The target was menaquinone-specific isochorismate synthase from Pseudomonadota.

Target sequence: MQSLTTALENLLRHLSQEIPATPGIRVIDIPFPLKDAFDALSWLASQQTYPQFYWQQRNGDEEAAVLGAITRFTSLDQAQTFLRQHPEHADLRIWGLNAFDPSQGNLLLPRLEWRRCGGKATLRLTLFSESSLQHDAIKAKEFIAALVSIKPCLGYI

Starting minibinder sequence: MALQFIPLSRAGLPGPYYAYVITPDAIIRFYVEVSDDGLASSDDDDYEVIDEETDPDLYARLKRPRR

Co-folded model of the target and the binder:
């Protein structure tokens, strides 16, 4: 919990400073100390913001928790084209559910990702805008403000 | 009806993995394979809804409301 609170405060600081008014992608990665136990799946499931995806490597030592979306792609080809157009961000992840209503493409560029590989973890916030990254930074701040904090039971406030 | 989880990344994704879609009503677990060219998906029938029978430890841990 302490690591999460600190990481979120650092994200907000970055969002308040030096975001260009140009279109494009900005990735903000905050180191997430694993000194304290962090149950990423339980944290994700406690949130009131959607979408929510969690994944873990079955034969390895990687997991990720994903919350929110910046934009939606209506087809696999559209999502692949987006990734090809941004080669400087090769580790972007798009995912979704090809399900029940194929007329609603549901491939999503995530807003917030917690990623762990072994003993290292990061909290990633992604910005994307076809017009102004500053405008998307405002949306990102609102997204962070909407996150449910797990407060101590005592000493409320 | 066919339900697939589809992840994409130019850097590739480590696989195979379990992927979870979490909604207000349900938690759905997928088994996802990743091909050599980086395309990945679950098979149509390769998912399950998490409940006390399918994964009692995970279900108890998350304490989700029932439908």
């Amino acid at each position: 919990m302490q690591s999460l609170t600190t990481a979120l405060e650092n994200l907000l600081r970055h969002l308040s400073q030096e975001i260009p008014a140009t279109p494009g992608i900005r990735v903000i990665d905050i180191p997430f100390p694993l000194k304290d136990a962090f149950d990423a799946l339980s944290w994700l499931a406690s949130q009131q913001t959607y979408p929510q995806f969690y994944w873990q490597q079955r034969n390895g030592d990687e997991e990720a928790a994903v919350l929110g979306a910046i934009t939606r792609f209506t087809s696999l080809d559209q999502a692949q084209t987006f990734l090809r157009q941004h080669p400087e961000h090769a580790d972007l992840r798009i995912w979704g559910l090809n399900a029940f209503d194929p007329s609603q493409g549901n491939l999503l560029l995530p807003r917030l990702e917690w990623r762990r590989c072994g003993g290292k973890a990061t909290l990633r916030l992604t910005l994307f805008s076809e017009s102004s990254l500053q405008h998307d930074a405002i949306k990102a701040k609102e997204f962070i403000a909407a996150l449910v904090s797990i407060k101590p039971c005592l000493g409320y406030i | 009806m066919a339900l697939q989880f589809i992840p994409l990344s130019r850097a590739g994704l480590p696989g195979p993995y379990y992927a979870y879609v979490i909604t207000p009503d349900a938690i759905i677990r997928f088994y996802v394979e990743v091909s050599d060219d980086g395309l990945a998906s679950s098979d149509d029938d390769d998912y399950e809804v998490i409940d006390e029978e399918t994964d009692p430890d995970l279900y108890a841990r998350l304490k989700r409301p029932r439908r």

All structures and effects on binding described here were predicted by computation, and none was measured in a laboratory.

The first variant combined I6S and L39K, and its predicted affinity was far lower than that of the starting design, which remained the incumbent. Ile6, in the binder's first strand, had rested against target Asn98 and Leu107. Serine kept the Asn98 contact and a backbone hydrogen bond to target Gly96 but lost Leu107, while Lys39 gave up leucine's faint contact with target Gln80. The binder also shifted, losing hydrogen bonds to target Ala90 and Leu92. Neither mutation could be blamed separately.

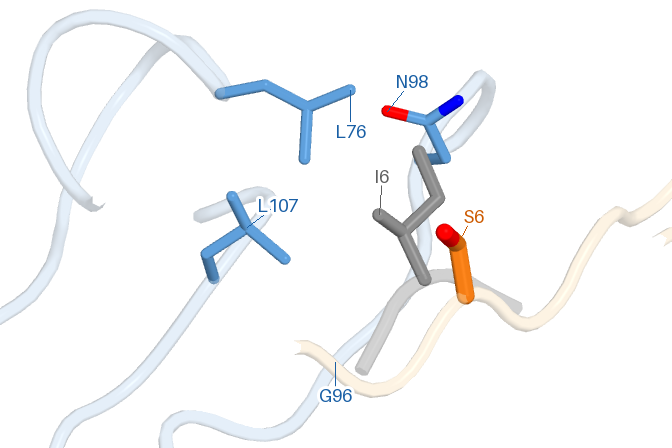
I6S beside target Leu76, Gly96, Asn98 and Leu107, with the old side chain gray, the new one orange and target residues blue. Here and below, any dashes link polar atoms that lie close in one sampled model; the description keeps to bonds found in a majority of the models.

P7I, I22D and T23I together lowered predicted affinity and were dropped. In the binder's second strand, Ile22 had contacted target Leu44, Ala45 and Gln52 and paired with the Gln52 backbone. Aspartate kept none of this, plausibly because a charge suits that largely nonpolar patch poorly. However, binder position 7 also moved from target Trp95 to Trp55 and Arg93, and positions 23 and 24 lost touch with target Tyr50.

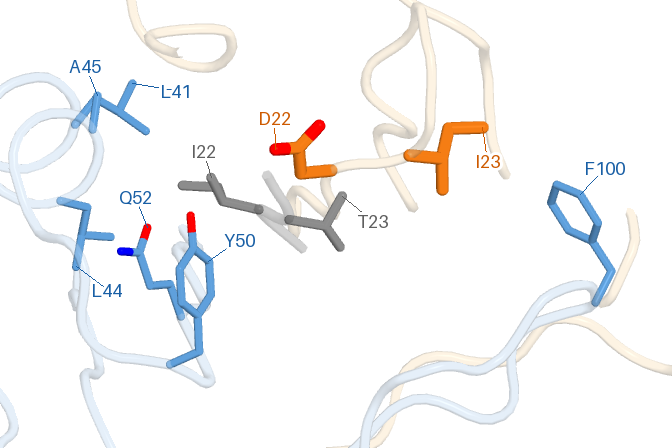
I22D and T23I near target Leu41, Leu44, Ala45, Tyr50 and Gln52.

With Y18D and I28L, predicted affinity was about the same, and the incumbent stayed. Binder Asp18 preserved tyrosine's backbone hydrogen bond to target Gln56 and its packing against Arg58, and added a salt bridge to that arginine. The charge pair may have done little more than repay the cost of displacing water. Neither residue at binder position 28 engaged the target consistently.

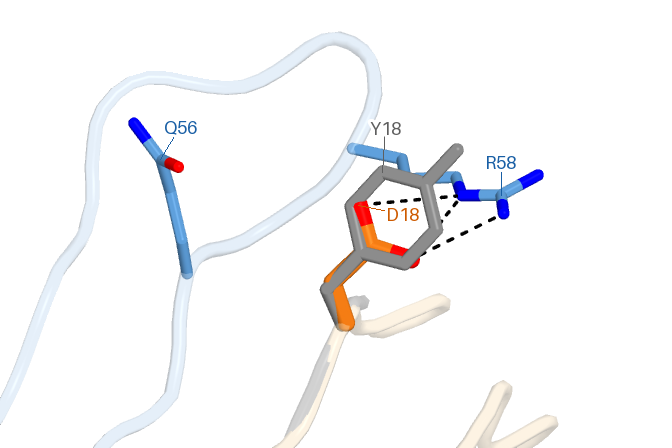
Y18D with target Gln56 and Arg58.

The pair P14L and Y17I gave far lower predicted affinity and was discarded. The binder's loop residue Pro14 had lain against target Trp55, Gln57 and Glu62, and Tyr17 in the second strand had also met Trp55. The variant could not be placed reliably, so its contacts were unknown. Losing a rigid proline, an aromatic ring or both may have unsettled this region.

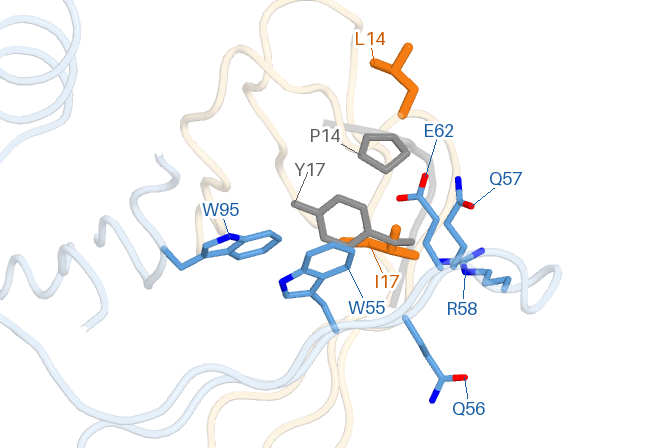
P14L and Y17I among target Trp55, Gln56, Gln57, Arg58 and Glu62.

L8Q, Y18S and A19V came next, and predicted affinity was much lower, leaving the incumbent in place. Binder Leu8 had sat against target Leu76 and Ala79, Tyr18 against Arg58, and Ala19 had only grazed Tyr54 and Trp55. No dependable binding position emerged for the variant. A polar glutamine facing the nonpolar Leu76 and Ala79 was one plausible cause, but the other mutations could have contributed.

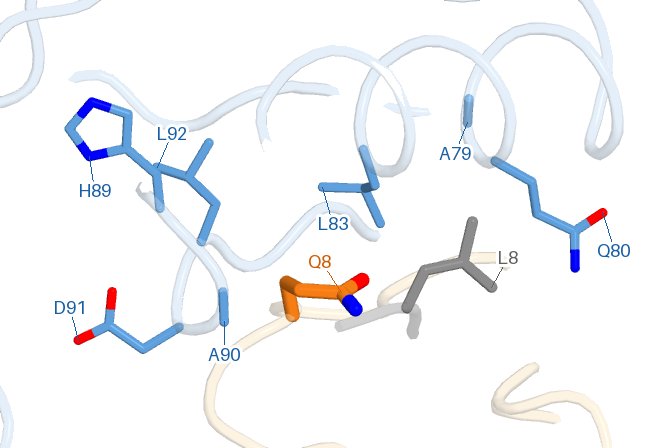
L8Q laid onto the earlier design's pose, near target Ala79, Gln80, Leu83 and Leu92.

P16Q alone left predicted affinity essentially unchanged and was not adopted. At this binder loop position, glutamine made the same backbone hydrogen bond and packing contact with target Arg58 as proline had. Contacts elsewhere were both gained and lost, and the proline ring appeared dispensable here.

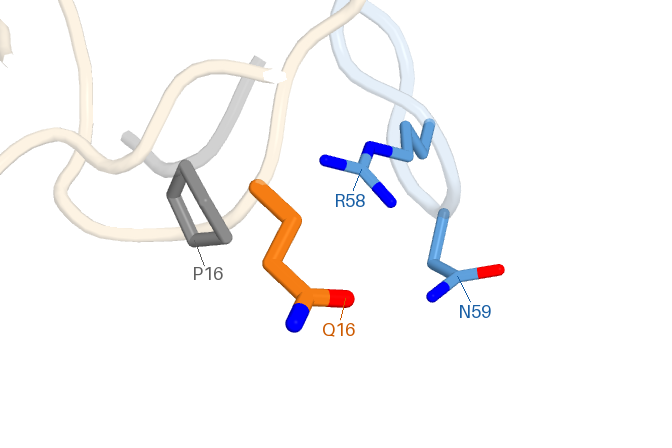
P16Q beside target Arg58 and Asn59.

The single mutation I22L made no appreciable difference to predicted affinity, so isoleucine stayed. Leucine retained the backbone pairing with target Gln52 and the packing against Ala45 and Gln52, while reaching Leu41 instead of Leu44. This patch of target helix seemed to accept either shape of hydrophobic side chain.

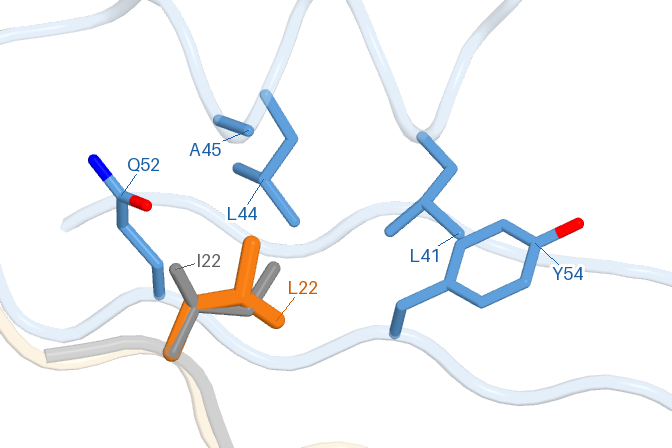
I22L with target Leu41, Leu44, Ala45, Gln52 and Tyr54.

When I6P was paired with P14E, predicted affinity was far lower, and both were rejected. The resulting complex was too uncertain to read contacts from. Proline lacks an amide hydrogen and fits strands badly, so it may have disrupted the pairing of binder position 6 with target Gly96. Glutamate at binder position 14 could also have brought a like charge near target Glu62.

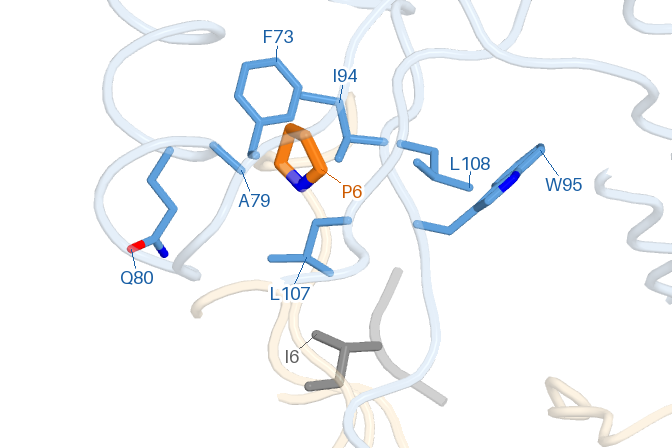
I6P laid onto the earlier design's pose, near target Ile94, Trp95 and Leu107.

P65A produced higher predicted affinity, and this variant became the incumbent. Pro65, in the binder's helix, had made no lasting contact with the target. Alanine settled against target Ser42, and neighbouring binder Arg66 reached target Ala45. Because alanine favors a helix whereas proline distorts one, a more regular helix probably fitted the target better. The gain came despite lost contacts with target Leu107 and Arg93.

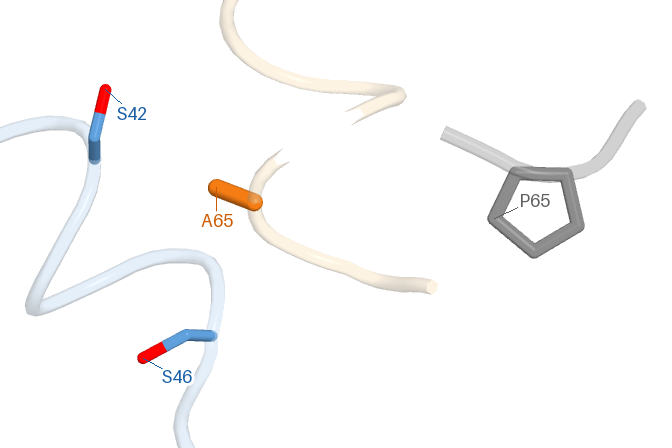
P65A beside target Ser42 and Ser46, with the old binder laid onto the new pose.

I22L was retried with Ala65 in place, and predicted affinity stayed level. Leucine again exchanged target Leu44 for Leu41, this time also adding Ala45, and held the backbone hydrogen bond to Gln52. The mutation was not carried forward from this variant.

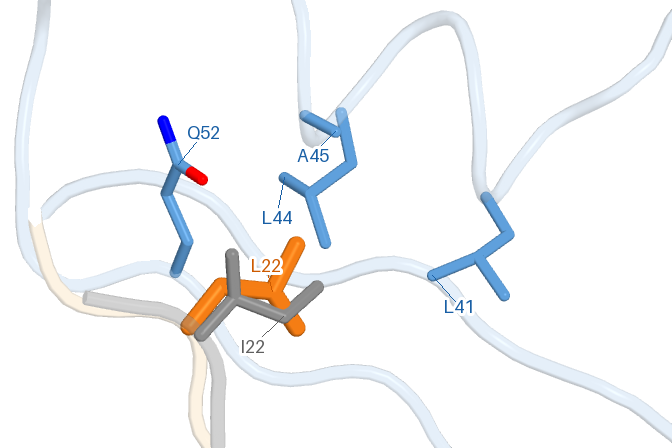
I22L among target Leu41, Leu44, Ala45 and Gln52.

For L39V with A65L, predicted affinity was lower, and the incumbent kept Leu39 and Ala65. Binder Leu65 touched target Ser42 just as alanine had, so its extra bulk found no new partner. Val39, in the binder's fourth strand, lost a marginal contact with target Leu76. These small differences did not clearly explain the decline.

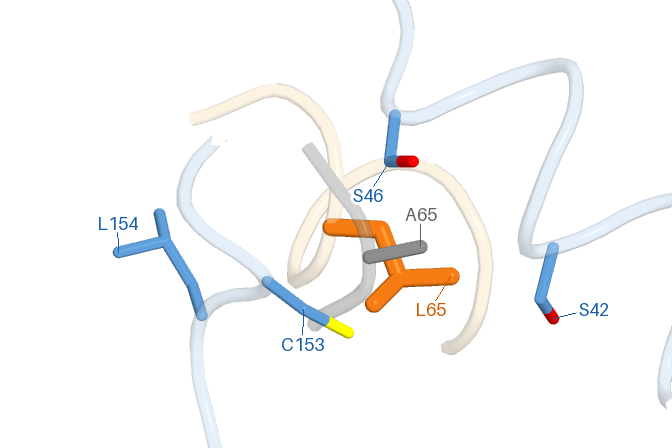
A65L near target Ser42, Ser46, Cys153 and Leu154.

On its own, P24V made predicted affinity far lower and was discarded. Pro24, in the loop after the binder's second strand, had leaned against target Tyr50, whereas the valine variant had no trustworthy placement. Proline both packs well against aromatic rings and restricts the backbone, and valine's hydrophobicity apparently could not replace one or both of those roles.

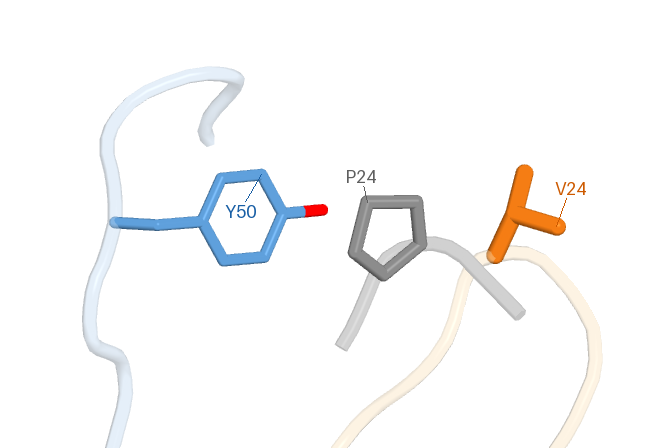
P24V laid onto the earlier design's pose, beside target Tyr50.

Combining L13F with I22L gave higher predicted affinity, and both entered the incumbent. In the binder's loop, Leu13 had been touching only target Arg93, while phenylalanine reached Trp55 as well. Binder Leu22 again met target Leu41, Ala45 and Gln52. Since I22L alone had been neutral on the same incumbent, the gain probably came from Phe13, alone or in concert with Leu22. Its flat ring would suit both a tryptophan and an arginine neighbour.

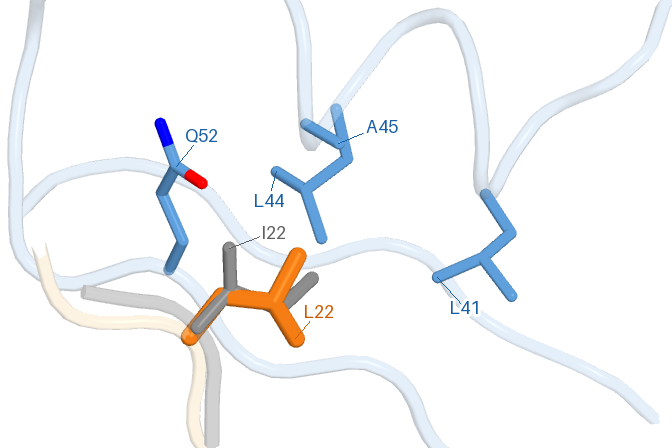
I22L with target Leu41, Leu44, Ala45 and Gln52.

A variant carrying F5L, L8W and A19E had lower predicted affinity and was set aside. Binder Phe5 had nestled among target Phe53, Trp55 and Trp95, an aromatic cluster that leucine failed to hold. Binder Trp8 still touched target Leu76, but the first strand lost its backbone hydrogen bonds to target Ile94 and Gly96. Binder Glu19 gained hydrogen bonds to target Trp55 and Asn98, which apparently did not offset the loosened strand.

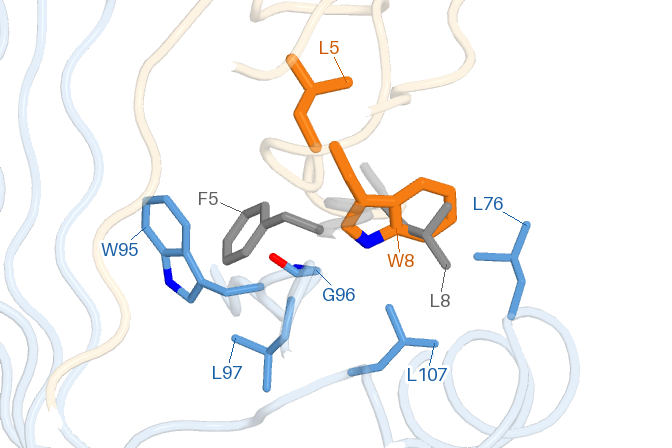
F5L and L8W near target Leu76, Trp95, Gly96 and Leu97, with the old binder laid onto the new pose.

After Y31D, predicted affinity was lower, so tyrosine was retained. Both side chains, in the binder's third strand, only brushed target Arg58, and aspartate formed no salt bridge. Farther away, binder Ser9 and Ala11 lost hydrogen bonds to the target loop containing Ala90 and Leu92. The local contacts did not account for the result.

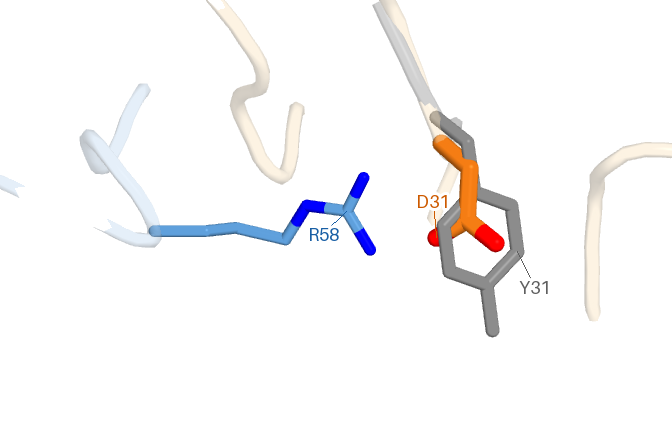
Y31D beside target Arg58.

Q4R, P7L and L62I jointly yielded higher predicted affinity, making a new incumbent. Binder Arg4 formed a backbone hydrogen bond with target Asn98, which Gln4 had made in the starting design but no longer held. Leu7 kept proline's contacts with target Trp55 and Trp95 and may have allowed a more regular first strand. In the binder's helix, Ile62 added target Ala45 to the existing Leu41 contact. The credit could not be assigned to any one mutation.

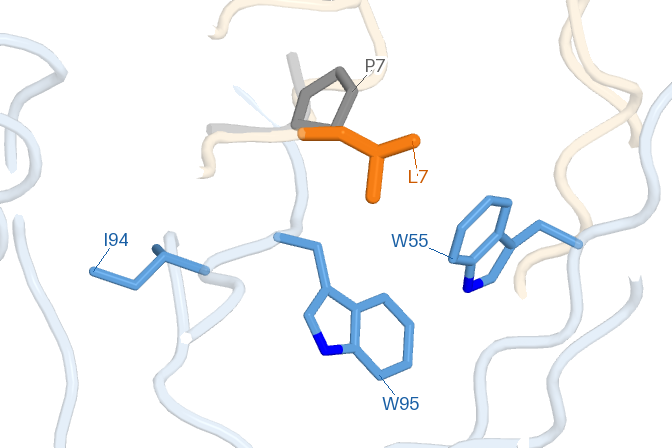
P7L with target Trp55, Ile94 and Trp95.

I6V and Y18D left predicted affinity roughly where it was, and neither was kept. Binder Val6 maintained the backbone bond to target Gly96 and the contact with Leu107, though not with Asn98, consistent with a strand-favoring hydrophobic residue being sufficient. Binder Asp18 again made a salt bridge to target Arg58, but binder Glu33 lost its own, suggesting a simple exchange of partners.

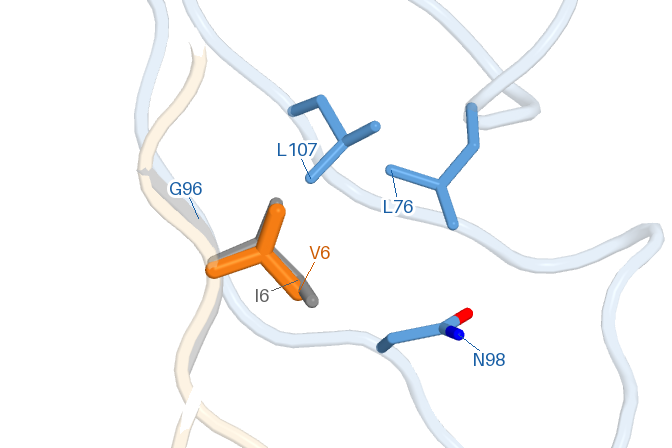
I6V near target Leu76, Gly96, Asn98 and Leu107.

With A2S and R10A, predicted affinity was comparable to that of the incumbent, which stood. Binder Ser2 replaced packing against target Phe100 with a backbone hydrogen bond. Binder Ala10 lost arginine's contacts with target Leu83 and Arg84 but still touched Ala90 and bonded to its backbone. Either the long side chain mattered little or the two mutations offset each other.

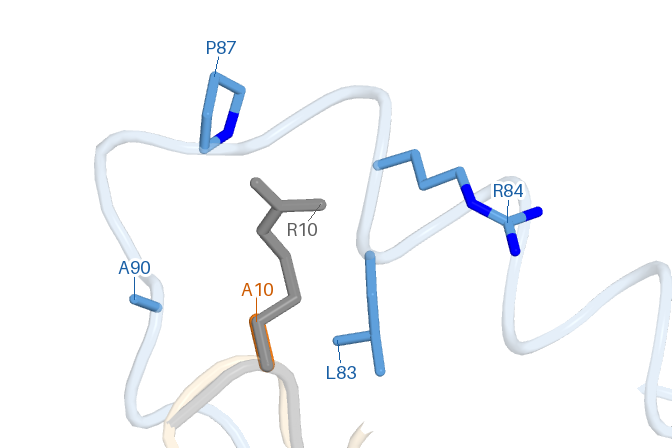
R10A among target Leu83, Arg84, Pro87 and Ala90.

The best design overall carried Q4R, P7L, L13F, I22L, L62I and P65A. Its predicted affinity was far higher than that of the starting design, and its interface was modelled with confidence.

Final sequence: MALRFILLSRAGFPGPYYAYVLTPDAIIRFYVEVSDDGLASSDDDDYEVIDEETDPDLYARIKRARR

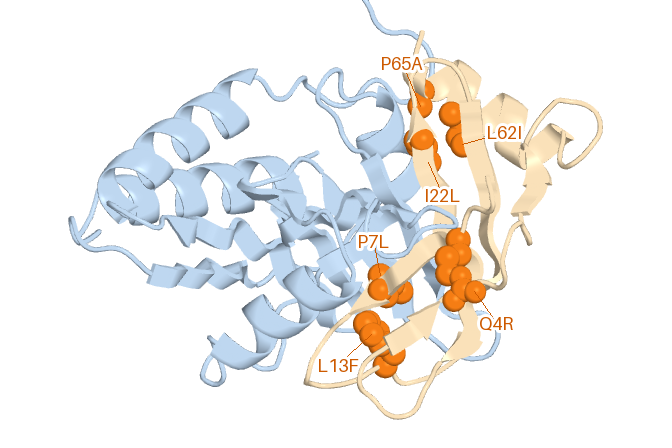
The whole final complex, with the target pale blue, the binder pale orange and side chains that differ from the start as orange spheres.

The predictions favored a binder whose strands paired with the target's backbone: positions 4, 6 and 8 with target Asn98, Gly96 and Ile94, and positions 18, 20 and 22 with target Gln56, Tyr54 and Gln52. The preferred side chains along them were mostly hydrophobic. These included Phe5 against target Phe53 and Trp95, Leu7 against Trp55 and Trp95, Leu8 against Leu76 and Ala79, isoleucine or valine at 6, and isoleucine or leucine at 22. Beyond the strands, the predictions favored an aromatic ring at 13 near target Arg93, proline at 24 against Tyr50, and an aliphatic residue at 62 with a small Ala65 facing the target helix from Leu41 to Ala45.

Binder positions 10, 16 and 18 tolerated some substitutions that preserved their backbone hydrogen bonds, and introducing a salt bridge to target Arg58 brought no evident predicted gain. The clearest changes to avoid were valine at 24, aspartate at 31 and a return to proline at 65. Variants with several mutations also argued, less directly, against polar residues at 6, 8 or 22, proline at 6, replacing Pro14, and shrinking Phe5 while enlarging Leu8.